Nanobody variants against a Planococcaceae protein kinase domain-containing protein

How does a binder cover a surface where oily leucines and prolines lie among charged side chains? It has to shield the nonpolar groups from water while leaving the polar ones solvated or paired. That is the problem posed by this site, which spans helix, strand and loop on a protein kinase domain-containing protein from Planococcaceae.

The target sequence, possibly one domain of the protein: MAANHYVTVIDFVDQGSSIYIQVEVFDAKKDQHFREEVRFLDDLLYGELVHPSKSPLSEPCRLMMVEYLRKHFGR

The starting binder, a nanobody of 117 residues: QLQLVESGGGLVQAGGSLRLSCTASGSTSNMGWFRQGPGKEREFVAYISSSDGSTYYADSVKGRFTISRDNAKNTLYLQMNSLKSEDTAVYYCAAEVSRSGGWLLVWGKGTRVTVSS

This is the structural model for those sequences.
């Protein structure tokens, strides 16, 4: 079993207020990879993987991913 | 807009207990606690779901810390027992808020907890 959740930014397109991000995330609690395009519009984050109630990720993994992306893109 | 105000931090001896509070100025969804120790990255501590009240904890605090929420007072709590020196950190309250179909995290200013041996 992998020890930690992790996030990989595969690619992104920065259009100023909007950043479209192709992300892959490993959820160590589920032992599963997920891939999705997520989007920043300024400080708002959109996408199913980041959604507080609809995400298939375990909550610790989702929170790690959200914090990582905000730090990585300065949002 | 939404403000989060933490309180309850202080100096405590190892083995001791503290309870942190975080009062929100308005409506929130899920809420949680994060912490940042000296020279470390901010890390997840505990989280509580607004939809079903489910709780989640970092492995390092399971069995010692308890997150709870009082909706009538719009206040989030973190009961910290059996404190260790590695629990020394600034503890931040965080809340998820929806706007225009997107989501953001709102952070408090933090409250410092120092655990002495």
């Amino acid at each position: 079993m992998a020890a930690n959740h992790y996030v990989t930014v595969i690619d992104f397109v920065d259009q100023g207020s909007s950043i479209y991000i192709q992300v892959e995330v490993f959820d160590a609690k589920k032992d599963q990879h997920f891939r999705e395009e997520v989007r920043f519009l300024d400080d708002l984050l959109y996408g199913e993987l980041v959604h507080p109630s609809k995400s298939p990720l375990s909550e610790p993994c989702r929170l790690m991913m959200v914090e990582y992306l905000r730090k990585h893109f300065g949002r | 807009q939404l403000q989060l105000v933490e309180s309850g931090g202080g100096l405590v001896q190892a083995g001791g207990s503290l309870r942190l509070s975080c009062t929100a100025s308005g409506s929130t969804s899920n809420m949680g606690w994060f912490r940042q120790g000296p020279g470390k990255e901010r890390e997840f501590v505990a989280y509580i779901s607004s939809s079903d009240g489910s709780t989640y904890y970092a492995d390092s605090v399971k069995g010692r810390f308890t997150i709870s929420r009082d909706n009538a007072k719009n206040t989030l709590y973190l009961q910290m027992n059996s404190l260790k020196s590695e629990d020394t950190a600034v503890y931040y309250c965080a809340a998820e808020v929806s706007r225009s179909g997107g989501w953001l995290l709102v952070w408090g200013k933090g409250t410092r907890v120092t655990v002495s041996s």

Every structure and binding effect described here is computed, and none is measured. Numbering runs sequentially along each chain, without an antibody scheme. Mutations are always in the binder, and each trial is compared with the parent sequence, the best design up to that point.

Trial 1. With S100→M, G102→I and W103→K, is binding tightened or loosened?

Prediction: Loosened, by the look of it. In the parent sequence, S100 makes a backbone hydrogen bond to target Y46, while W103 pairs backbones with target L45 and lies against H51 and P52. The variant has no reliable placement. Losing the aromatic ring may contribute, but the three effects cannot be separated.

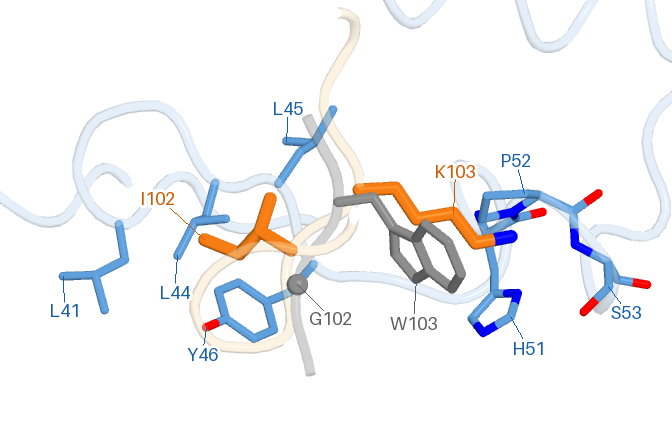
W103→K and G102→I on the earlier pose near target L45, Y46, H51 and P52, with old side chains gray, new ones orange and target residues blue. The close-ups each come from a single predicted structure, whose polar contacts are dashed; only those that persist from model to model count as bonds in the text.

Trial 2. Evaluate G102→D: better binder, worse binder, or equivalent?

Prediction: Worse binder. G102 only grazes target L44, L45 and Y46, yet with aspartate no convincing complex forms. Glycine's small size or backbone freedom probably matters beside this strand.

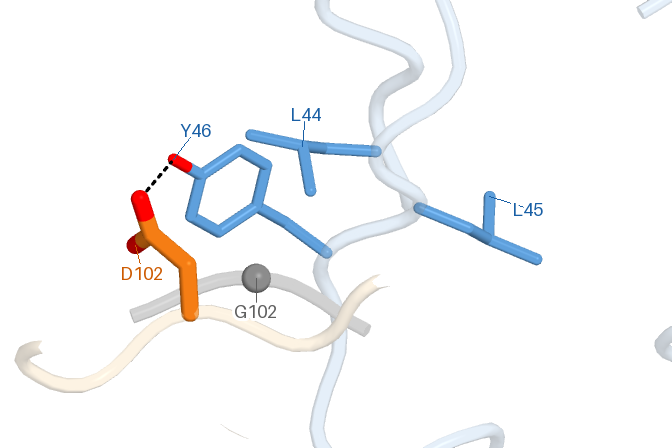
G102→D beside target L44, L45 and Y46.

Trial 3. Does Y56→R weaken or strengthen the binder's grip?

Prediction: It weakens it. Y56 rests on target E59 and P60. Arginine might seem a natural partner for the glutamate, but the binding mode becomes uncertain, suggesting that a long cation fits poorly here.

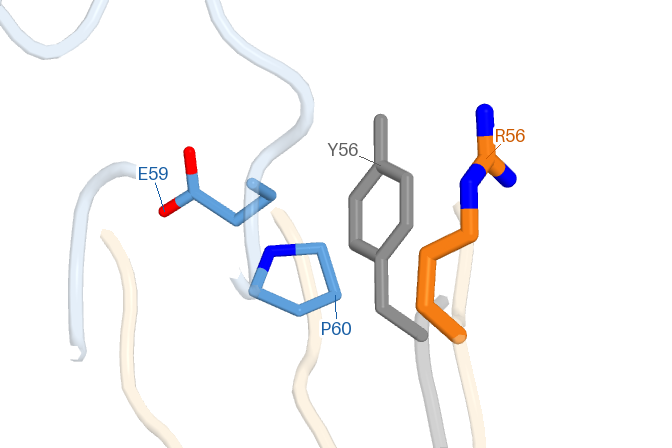
Y56→R with target E59 and P60.

Trial 4. Would N30→W with G102→V disrupt binding?

Prediction: Yes, binding suffers. N30 sits at the fringe of target P52, E59 and R62, and G102 skims the target strand. With both enlarged, the binder cannot be placed with confidence, perhaps through crowding at either spot.

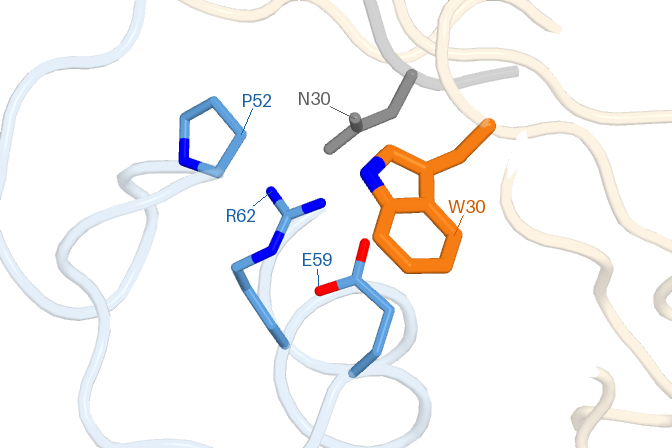
N30→W near target P52, E59 and R62.

Trial 5. With Y47→F, is binding tightened or loosened?

Prediction: Seemingly neither. The ring keeps its contact with target L63 and gives up the one with E59, so the hydroxyl appears to add little. The parent sequence retains Y47.

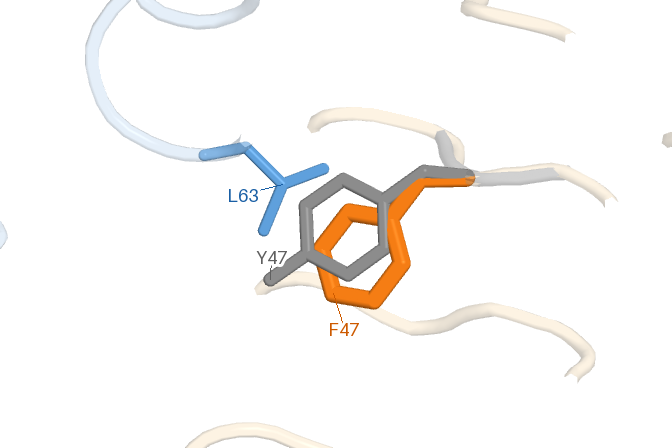
Y47→F beside target L63, with the old binder laid onto the new pose.

Trial 6. Evaluate G102→N with L105→F: better, worse, or equivalent?

Prediction: Worse. G102 lightly brushes the target strand, as L105 does target R70, and the variant finds no dependable orientation. This fits a need for glycine at 102, although L105→F may share the blame.

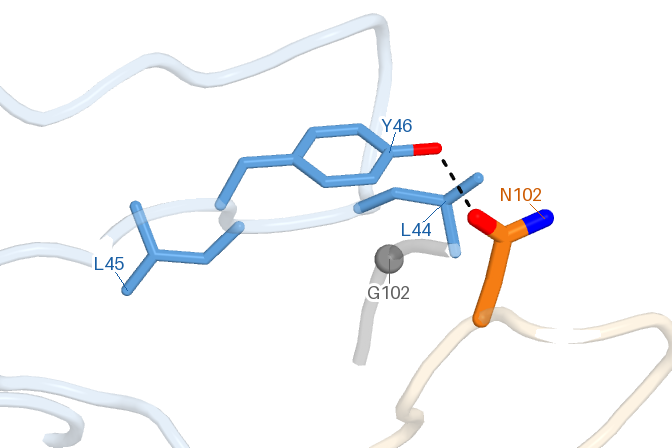
G102→N beside target L44, L45 and Y46.

Trial 7. Does Y56→N weaken or strengthen the hold on the target?

Prediction: It strengthens it. Asparagine still meets target E59 and P60. Elsewhere, binder R99, L104 and W107 gain contacts with target L44, D43 and E67, respectively, so the smaller residue may let the binder settle differently in this background. Y56→N enters the parent sequence.

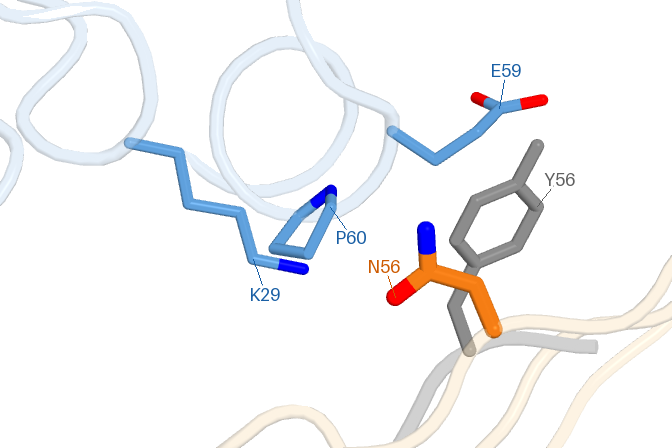
Y56→N with target K29, E59 and P60.

Trial 8. Would G101→K disrupt binding?

Prediction: Yes, severely. G101 makes only glancing contact with target Y46, but lysine leaves the complex poorly defined. The binder loop may need glycine's flexibility here, or lack room for a long, charged side chain.

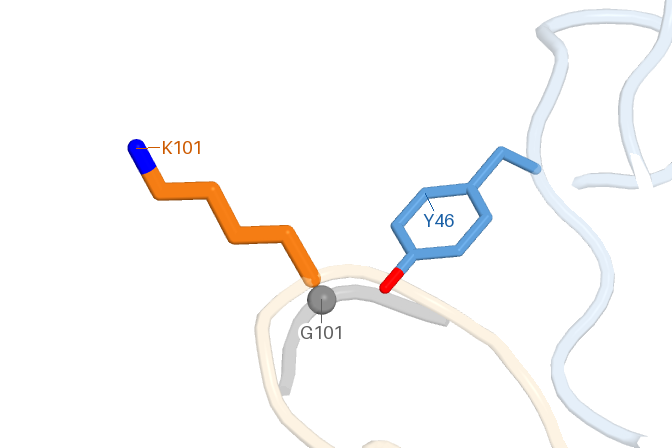
G101→K near target Y46.

Trial 9. With W103→L and L104→I, is binding tightened or loosened?

Prediction: Loosened, it appears. L103 keeps the backbone bond to target L45 but trades P52 for V66, and binder E96 also loses touch with target P52. I104 retains target D43 and adds L44. Poorer coverage of the proline plausibly outweighs the gains.

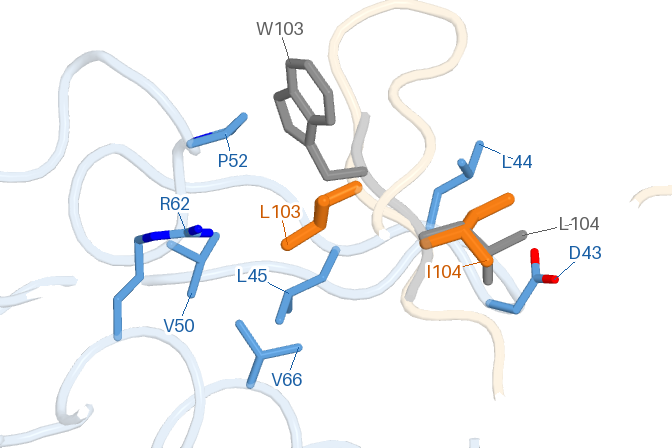
W103→L and L104→I among target D43, L44, L45, P52 and V66.

Trial 10. Evaluate N56→R, G102→R and L104→H: better, worse, or equivalent?

Prediction: A far worse binder. The parent sequence sets N56 against target E59 and P60, and L104 against target D43; the variant has no trustworthy arrangement. Arginine at 56 and replacement of G102 have each scored poorly alone, so both are suspects.

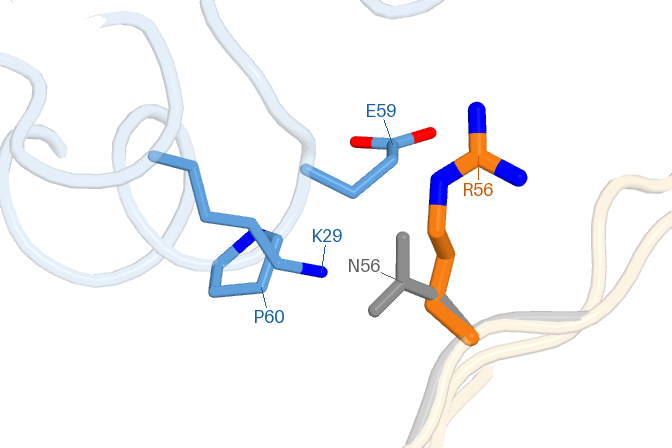
N56→R on the earlier pose, near target K29, E59 and P60.

Trial 11. Do S100→R, G102→R and L105→I weaken or strengthen the grip?

Prediction: They weaken it greatly. Beforehand, S100 bonds to target Y46 and L105 leans on target V66; afterwards, no contacts can be assigned reliably. Losing G102 is again a possible cause, though it is not isolated.

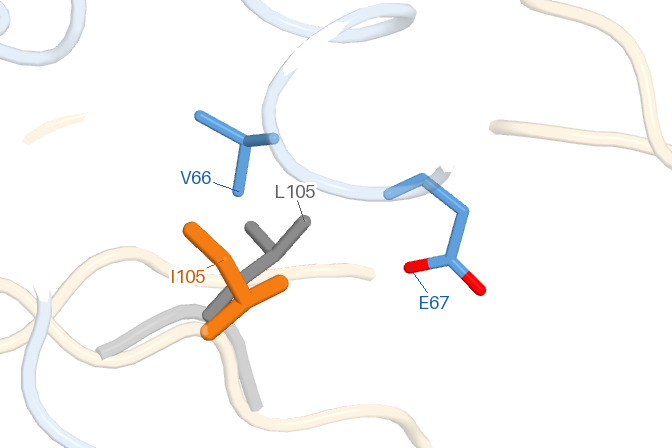
L105→I on the earlier pose, beside target V66 and E67.

Trial 12. Would Y47→K with E96→M disrupt binding?

Prediction: Yes, badly. The mutations remove a ring lying on target E59 and L63 and an acid that forms a salt bridge with target R62. No credible complex remains, and either loss could be responsible.

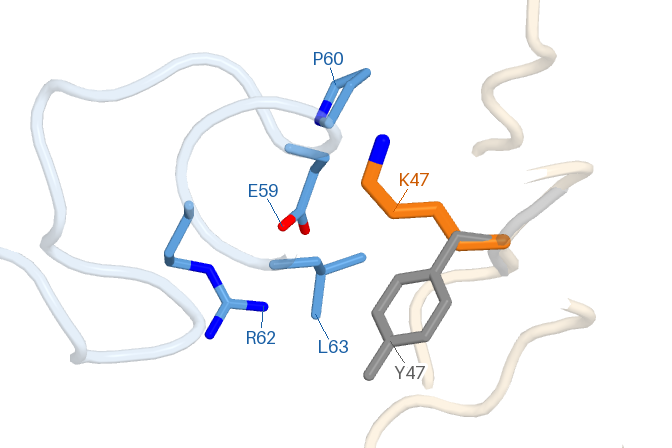
Y47→K on the earlier pose, among target E59, P60, R62 and L63.

Trial 13. With S29→Y and S100→F, is binding tightened or loosened?

Prediction: Tightened, by the look of it. S29 has no steady partner, whereas Y29 reaches target P52 and S53. F100 keeps the backbone bond to target Y46 and covers L44, which binder L104 now also touches as binder R99 withdraws. Either ring may help by burying more surface, and both join the parent sequence.

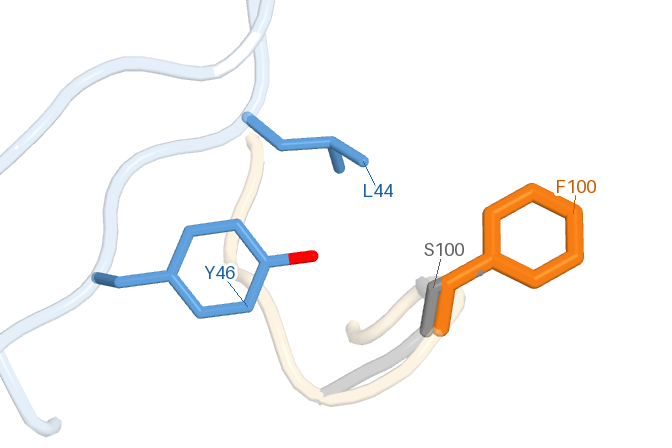
S100→F with target L44 and Y46.

Trial 14. Evaluate L104→Y: better binder, worse binder, or equivalent?

Prediction: Much worse. Leucine contacts target D43 and L44, while tyrosine holds only L44. The larger ring may be the wrong shape, but that contact change hardly explains so large a drop.

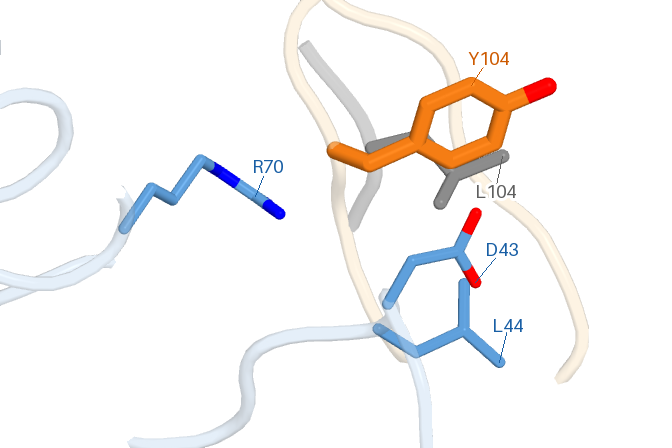
L104→Y near target D43, L44 and R70.

Trial 15. Do N30→W, E96→Y and W103→Y weaken or strengthen the hold?

Prediction: They weaken it sharply. Y96 bonds to the backbone of target V50 and touches V66, but the salt bridge to R62 is gone. W30 moves onto target L63, which binder F44 and Y47 lose. Y103 preserves contact with target L45, H51 and P52, so the lost charge pair and rearranged helix packing seem likelier causes.

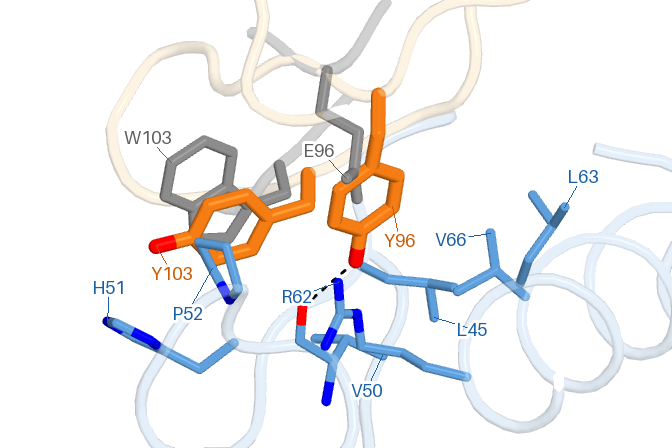
W103→Y and E96→Y among target L45, V50, P52, R62 and V66.

Trial 16. Would N56→Y, E96→D and W103→F disrupt binding?

Prediction: No, they enhance it. D96 keeps the salt bridge to target R62, despite the like charge of target E59 nearby. F103 holds target L45, H51 and P52, though a backbone bond to R70 goes. Y56 keeps target E59 but loses P60 and asparagine's hydrogen bond to target K29.

Elsewhere, binder N30 gains a hydrogen bond to the backbone of target P52, binder R99 and L105 gain target L44 and L63, and binder L104 loses target D43. Smaller residues at 96 and 103 may allow a closer fit, but no single mutation can be credited. All three are carried forward.

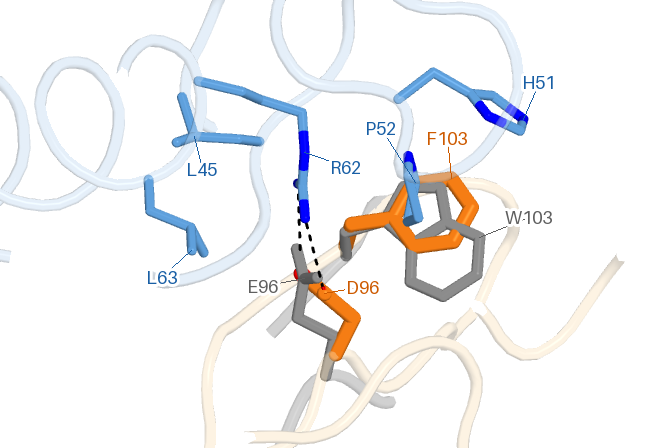
W103→F and E96→D among target L45, H51, P52, R62 and L63.

Trial 17. With R99→I and L104→Y, is binding tightened or loosened?

Prediction: Greatly loosened. R99 and L104 both lie against target L44, and the variant has no well-defined position. L104→Y is costly alone, so it may account for this whatever R99→I does.

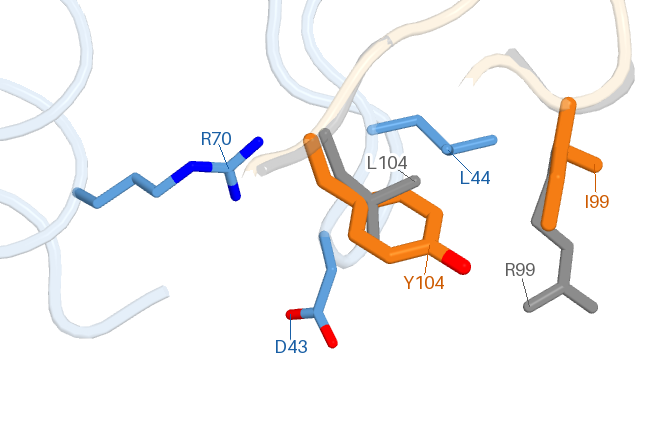
L104→Y and R99→I near target D43, L44 and R70.

Trial 18. Evaluate Y29→R, R99→Y and L104→P: better, worse, or equivalent?

Prediction: Far worse. Y29 covers target P52, and R99 and L104 flank target L44; once they are replaced, the docking is uncertain. Proline might also distort the binder backbone next to its bond with target L45.

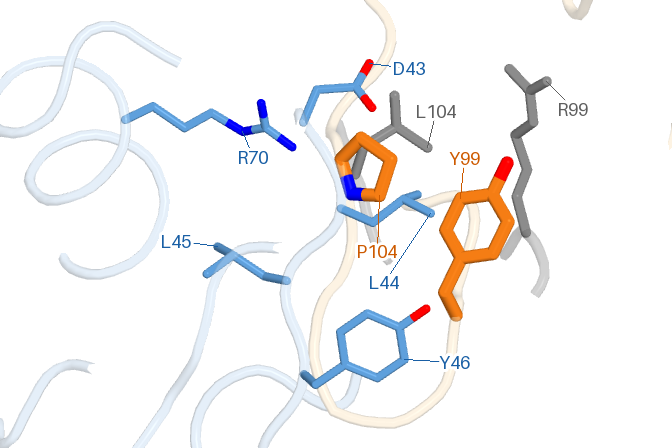
R99→Y and L104→P on the earlier pose, near target D43, L44, L45 and Y46.

The best design overall comes from trial 16: QLQLVESGGGLVQAGGSLRLSCTASGSTYNMGWFRQGPGKEREFVAYISSSDGSTYYADSVKGRFTISRDNAKNTLYLQMNSLKSEDTAVYYCAADVSRFGGFLLVWGKGTRVTVSS

It differs from the start by S29→Y, E96→D, S100→F and W103→F, with position 56 back at tyrosine. It is predicted to bind far better than the start, and its modelled interface is moderately confident.

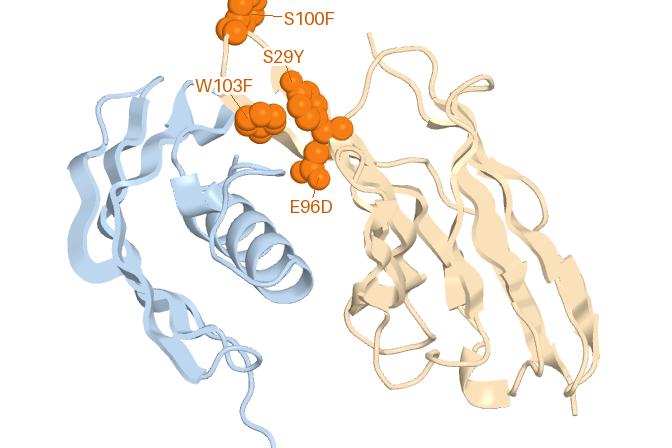
The whole final complex, with the target pale blue, the binder pale orange and side chains that differ from the start as orange spheres.

What does this target want from a binder? Along its strand and neighboring loop, the predictions favor backbone hydrogen bonds surrounded by nonpolar packing. Binder F100 and F103 bond to target Y46 and L45, and together with binder Y29 and L104 they cover target L44, H51 and P52. On the helix, they favor an acid at binder 96 facing target R62, with binder F34, F44, L105 and a ring at 47 around target L63. Binder R42 and W107 meet target E67, though neither is tested. Position 56 accepts asparagine or tyrosine, with asparagine ahead in the only direct comparison.

The predictions favor keeping glycine at binder 101 and 102, however slight their contacts look. They disfavor arginine at 56 and tyrosine at 104 and, on the weaker evidence of combined mutations, loss of the acid at 96, loss of the ring at 103, and tryptophan at 30.